Client: Which surface does this nanobody cover on its target, barrier-to-autointegration factor from Littorina saxatilis?

The target sequence is MSQSTSQSTTQKHTAFVGAPMTNQPVTAIPGIGKVLGNRLNENGYPDAPAVYGQYLKDGKDPVTFKADMKADCGANSKQQSDCHGAMKEWGDQHFH

The starting nanobody is EVQLVESGGGLVQPGGSLRLSCVGSGRTFSEYSVGWYRQAPGQEPEFLARILVLGSTFYADSVKGRFTISRDLAKSTVYLQMDYLKPEDTAVYYCNANNRRLGESAWGQGTQVTVSS

Backbone model:
């Protein structure tokens, strides 16, 4: 038995981190589907840049950001990890 | 800044019901999402339920079907109806109000709920 990888949305993740974030809906973010996306939209996150803005406000701290996603849209632990990983990698690839 | 006061806690028998209230003052509740959390001694806080700015709700799996969050915006009040209470529901219950557009987050001081025969 191999160690399972935690990444189950590799294509969505790759597409998100490899593209400009401008005008992307929240549902483009790994871990965020229609239900969570609608909740984010209702709760002050109109688009993916708004979620990235919260990540920056959280000091890029994984624990704080994941707690905010749970509070703001009800993300479970897998969805929290996917969303955080996408924010972190997007920032790593687009800011030097 | 919004200020929150919880009430409605108390002692209740297993199988009983209780309704908690979270009353906000200062700015209007219509601009805040409001959630309920609980914490038992020696444990981490547990998310229970949240009502969003436009009225959508979601719940932790542990309380889904037993707890119902609702609000009365005219009274600046959010409620947590708790049915079929169990001893495991014993905790201090807190409400939290968030406005992410303004970067504001507030907590109440908590209300004790004890479920015991």

Consultant: It covers two stretches, each running from a helix into a loop: target Arg39 to Tyr45, and Asp68 to Gly74. The binder's CDR2 gathers around Glu42 and spans both stretches, while its CDR3 reaches the acidic pair Asp68 and Asp72. Numbering is sequential along each chain, not by an antibody scheme. All structures and binding effects here are model predictions, so experiments could show something different.

Client: What happens with V53T, S56T and N98R in the binder?

Consultant: This mutant is predicted to bind more tightly and becomes the working design. In CDR3, Asn98 only grazes target Asp72, whereas the long, positive Arg98 forms salt bridges with both Asp68 and Asp72. In CDR2, Thr53 brushes target Glu42 as valine does, and Thr56 keeps serine's side-chain hydrogen bond to it but loses the backbone one. Binder Phe47 also gains contact with Ala71, and Arg100 trades packing on Asp72 for a hydrogen bond to Tyr45. The salt bridges are a plausible cause, though no substitution is isolated.

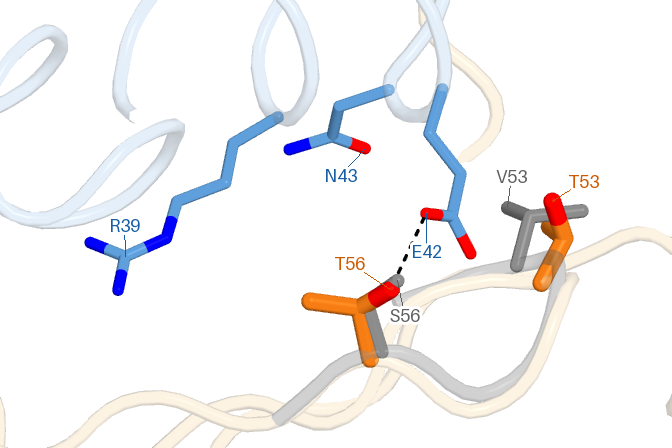
S56T and V53T near target Arg39, Glu42 and Asn43, with old side chains gray, new ones orange and target residues blue. Each close-up shows one of several predicted models, with close polar atoms joined by dashes; some don't hold up in repeat predictions, and the text doesn't count them.

Client: How about T53I, T56N and F58W, all in CDR2?

Consultant: Predicted binding is far weaker. Ile53 leaves target Glu42, Asn56 loses threonine's hydrogen bond to it, and binder Leu54 and Gly55 lose their backbone bonds to it too. Phe58 lies against target Arg39 and Ala71 through Gly74; the larger tryptophan keeps all but Ala71. The loosened hold on Glu42 probably matters.

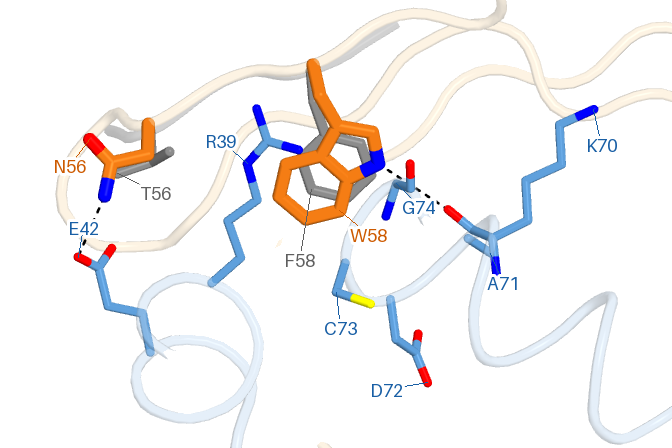
F58W and T56N with target Arg39, Glu42 and Lys70 through Gly74.

Client: And L52I alone?

Consultant: It is predicted to bind much more weakly. Binder Leu52 rests against target Arg39, Glu42 and Asn43. Isoleucine keeps the first two, but the backbone hydrogen bonds from binder Leu54 and Gly55 to Glu42 disappear. Isoleucine branches closer to the backbone, which may shift the loop out of position.

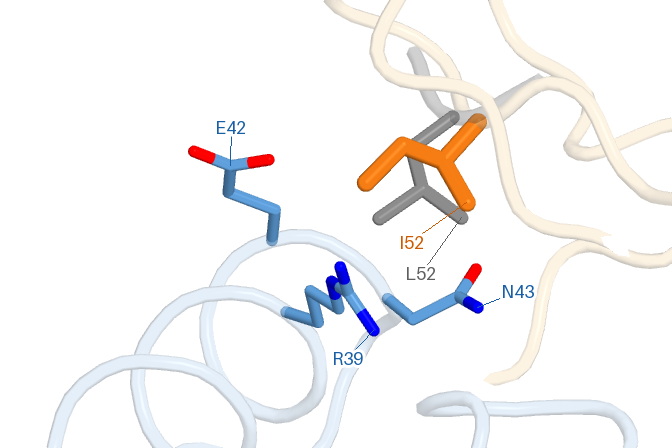
L52I beside target Arg39, Glu42 and Asn43.

Client: What does T28N do in CDR1?

Consultant: Predicted binding is about the same, and the working design keeps Thr28. Neither small polar residue makes lasting contact with the target.

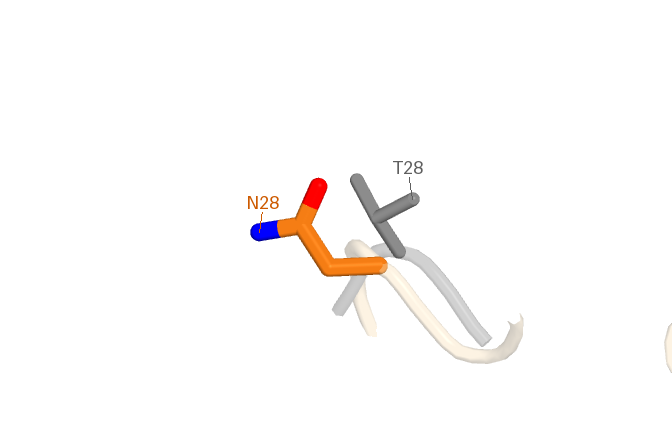
T28N, with no target residue close enough to draw.

Client: Suppose I introduce S33H, R50H and R101H.

Consultant: That mutant is predicted to bind far more weakly. In the working design, Ser33 in CDR1 hydrogen-bonds to target Asn43, Arg50 in CDR2 bonds to the backbone of Ala71, and Arg101 in CDR3 skims Gly44. Histidine is bulkier than serine and shorter than arginine, so it may suit neither hydrogen bond. The mutant has no reliable placement on the target, so its contacts are unknown.

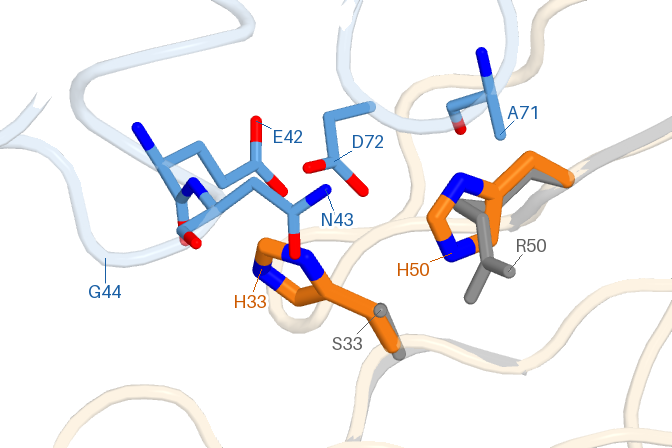
R50H and S33H overlaid on the earlier design's pose, with target Glu42, Asn43, Gly44, Ala71 and Asp72.

Client: What about S33N, G55L and R100E?

Consultant: Far weaker binding is predicted, and the binder's position becomes uncertain. Its Arg100 normally packs against and hydrogen-bonds to target Tyr45 while pairing with Asp68 and Asp72. Glutamate would bring negative charge to those aspartates, making repulsion a likely factor. Ser33's bond to Asn43 and Gly55's bond to Glu42 could also be affected.

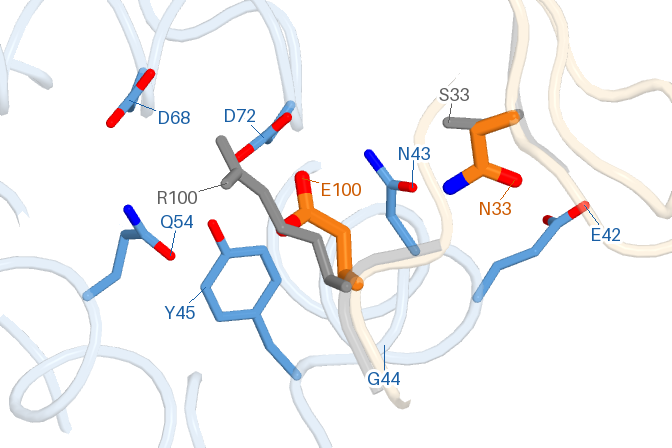
R100E and S33N superimposed on the earlier pose, with target Glu42 through Tyr45, Gln54, Asp68 and Asp72.

Client: How do E31D, G55L and L102R fare together?

Consultant: They are predicted to make the nanobody bind more tightly, and all three join the working design. Leu55 keeps glycine's hydrogen bond to target Glu42, which uses the backbone and needs no particular side chain. Position 31 in CDR1 and position 102 in CDR3 have no stable target contact before or after, so the contacts leave the gain unexplained. It does suggest that G55L is not the main problem in the previous mutant.

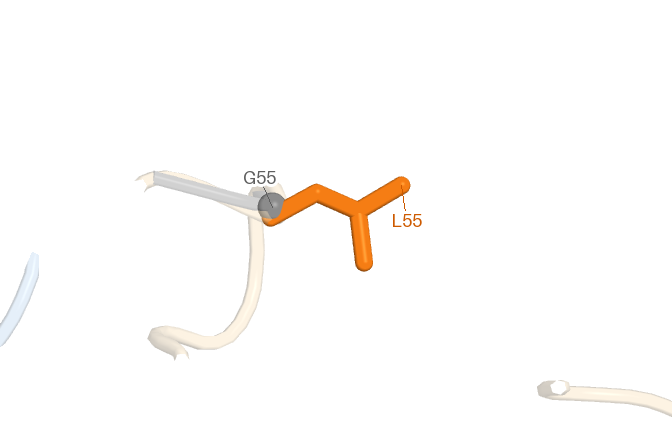
G55L, with no target residue near enough to show.

Client: What if CDR2 takes R50Y, L52I and L55F?

Consultant: The mutant is predicted to bind much more weakly, with no dependable pose. Tyrosine replaces the flexible arginine that reaches the backbone of target Ala71, and phenylalanine adds a ring to the turn by Glu42. Either might interfere, but L52I is already costly alone, so neither can be blamed separately.

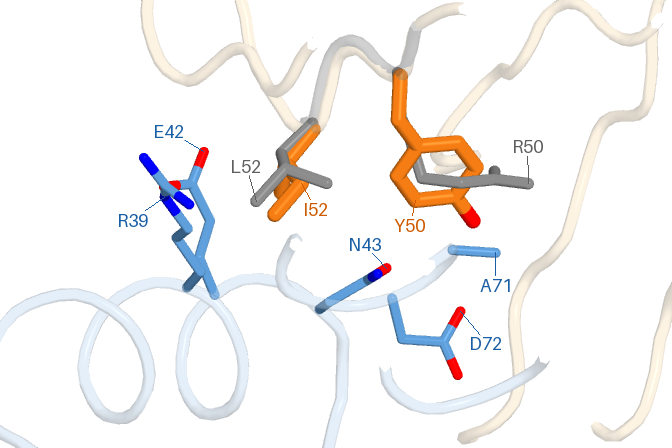
L52I and R50Y laid over the earlier pose, with target Arg39, Glu42, Asn43, Ala71 and Asp72.

Client: What is the effect of F58Y?

Consultant: Predicted binding becomes far weaker. Tyrosine adds only a hydroxyl and gains hydrogen bonds to the backbone of target Ala71, Asp72 and Cys73. However, the ring stops packing against Asp72, and binder Phe47, in the framework, loses Ala71. The site seems to fit phenylalanine closely, so accommodating and burying a hydroxyl may cost more than its bonds return.

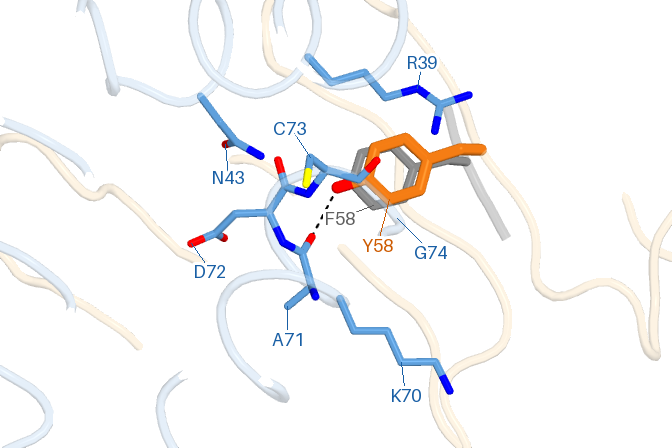
F58Y with target Arg39, Asn43 and Lys70 through Gly74.

Client: And L52I with T53N and R98P?

Consultant: This combination is predicted to bind far more weakly. Proline cannot make Arg98's salt bridges to target Asp68 and Asp72, and has no steady contact. Asn53 grazes Glu42 as threonine does. Ile52 keeps all of leucine's partners here, yet binder Leu54 again loses its backbone bond to Glu42, which supports the idea that isoleucine disturbs the loop.

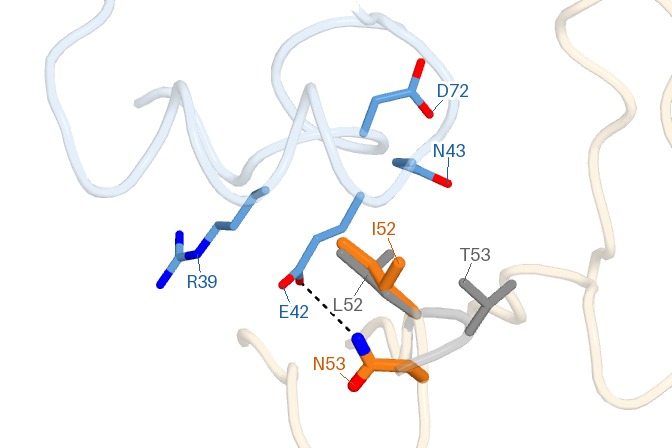
L52I and T53N near target Arg39, Glu42, Asn43 and Asp72.

Client: What comes of L52R, L54V and F58S?

Consultant: Much weaker binding is predicted, and no trustworthy pose emerges. Arg52 would put positive charge beside target Arg39, Val54 shortens a side chain that leans on Glu42, and Ser58 removes the ring covering Ala71 through Gly74. Together they probably dismantle CDR2's nonpolar packing.

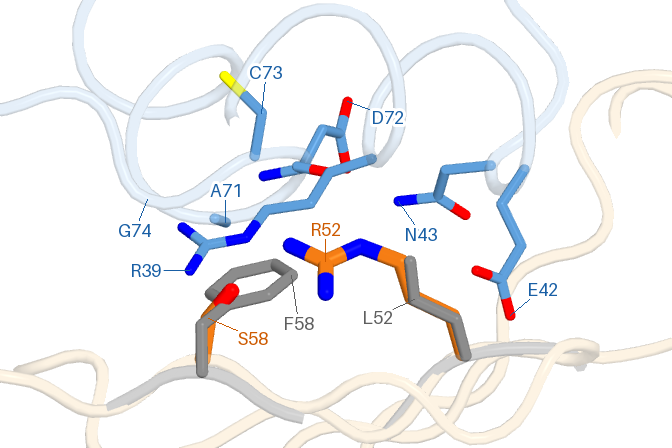
F58S and L52R overlaid on the earlier pose, with target Arg39, Glu42, Asn43 and Ala71 through Gly74.

Client: How does T53R do by itself?

Consultant: It is predicted to bind more weakly. Like threonine, arginine only brushes target Glu42, and no salt bridge forms despite their opposite charges. The contacts do not account for the loss.

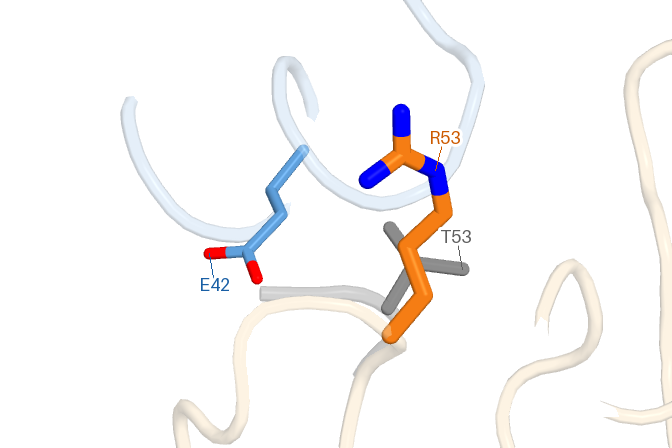
T53R beside target Glu42.

Client: What about S33N, R50Y and R100M?

Consultant: The prediction is far weaker binding, without a settled placement. Methionine might still lie against target Tyr45, but it lacks the charge to pair with Asp68 and Asp72. The other substitutions replace the binder's hydrogen-bond partners for Asn43 and Ala71, so the cost cannot be assigned to one position.

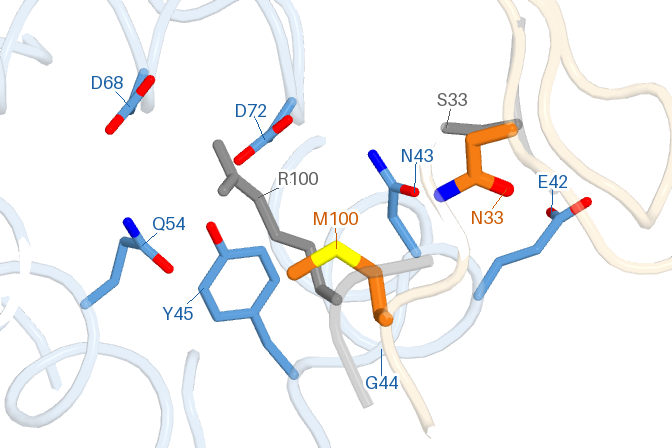
R100M and S33N placed on the earlier pose, with target Glu42 through Tyr45, Gln54, Asp68 and Asp72.

Client: What does S105E do in CDR3?

Consultant: This mutant is predicted to bind more tightly, so the working design takes Glu105. Neither serine nor glutamate has a lasting target contact, but binder Arg100 now also packs against target Gln54. The effect may be indirect, perhaps through the way CDR3 sits.

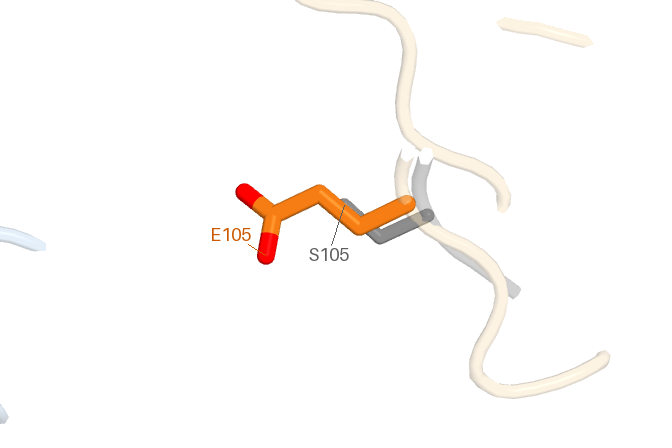
S105E, with no target residue within drawing range.

Client: And R100K?

Consultant: With lysine, the nanobody is predicted to bind more weakly. Lys100 keeps the salt bridge to target Asp72, packs against it and Tyr45, and hydrogen-bonds to Gln54. It loses arginine's salt bridge to Asp68 and hydrogen bond to Tyr45. Charge alone seems insufficient, as arginine's broad guanidinium group can serve more partners at once.

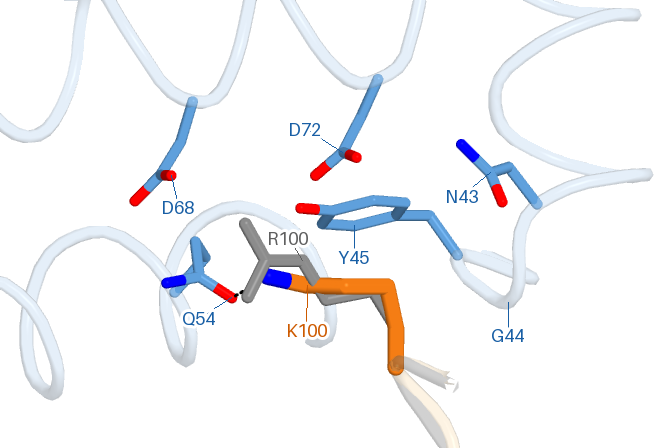
R100K with target Asn43, Gly44, Tyr45, Gln54, Asp68 and Asp72.

Client: How about L54V, R98S and R100G?

Consultant: They are predicted to make it bind much more weakly, and its placement is unreliable. Serine and glycine remove both arginines that pair with target Asp68 and Asp72, the likeliest cause. Valine also trims the side chain against Glu42, with an unknown share in the loss.

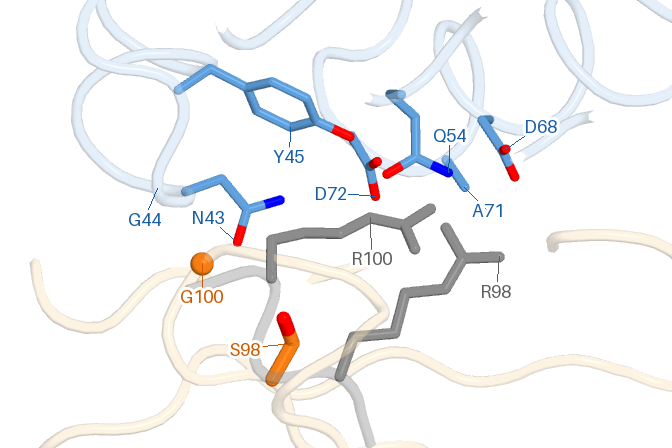
R100G and R98S with target Asn43, Gly44, Tyr45, Gln54, Asp68, Ala71 and Asp72.

Client: What happens with R50N, F58Q and R100Y?

Consultant: Predicted binding is far weaker, with no clear pose. Asn50 may be too short to reach target Ala71, Gln58 replaces a packed ring with a polar amide, and Tyr100 offers the aspartates no positive charge. Any of these could contribute.

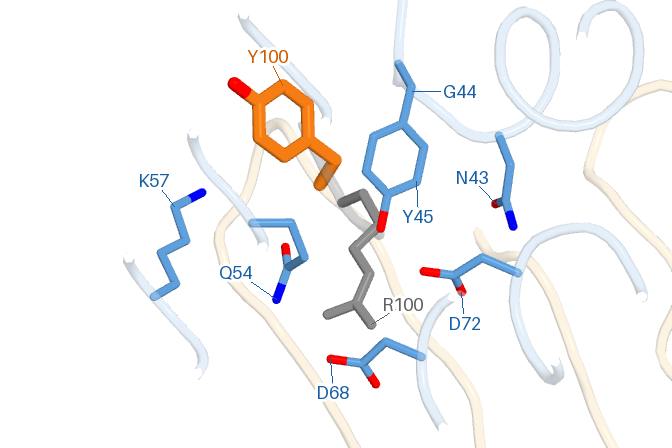
R100Y superimposed on the earlier pose, with target Asn43, Gly44, Tyr45, Gln54, Lys57, Asp68 and Asp72.

Client: Which design is best overall?

Consultant: The working design with E31D, V53T, G55L, S56T, N98R, L102R and S105E. It is predicted to bind far more tightly than the starting nanobody, and its modelled interface is well defined.

Its sequence is EVQLVESGGGLVQPGGSLRLSCVGSGRTFSDYSVGWYRQAPGQEPEFLARILTLLTTFYADSVKGRFTISRDLAKSTVYLQMDYLKPEDTAVYYCNARNRRRGEEAWGQGTQVTVSS

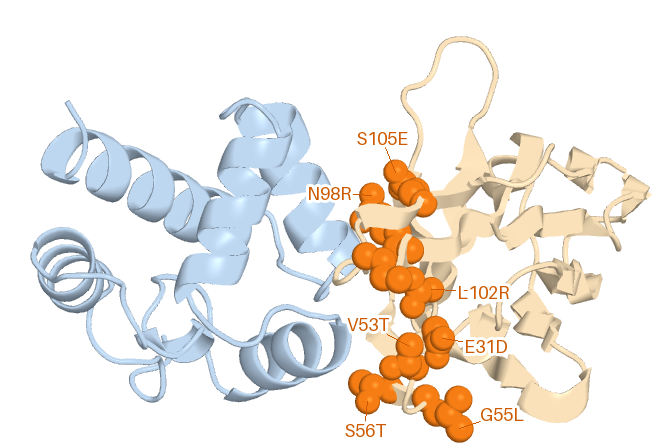
The whole final complex, with the target pale blue, the binder pale orange and side chains that differ from the start as orange spheres.

Client: So what does this target want from a binder?

Consultant: The predictions favor arginines at binder positions 98 and 100 facing target Asp68 and Asp72, with Arg100 also engaging Tyr45 and Gln54. They favor closely fitted nonpolar side chains in CDR2: Leu52 against Arg39, Glu42 and Asn43, and Phe58 against Arg39 and Ala71 through Gly74, with framework Phe47 on Lys70 and Ala71. Target Glu42 takes hydrogen bonds from Thr56 and the backbone of Leu54. The small Ser33 and long Arg50 supply hydrogen bonds to Asn43 and Ala71 and look worth keeping, although they are only ever changed alongside other residues.

The predictions argue against isoleucine at 52, arginine at 53, tyrosine at 58, lysine at 100, and combinations that strip positive charge from beside the aspartates. Similar side chains are not safe swaps at the center of this interface, while positions outside it, such as 105, leave room for predicted gains.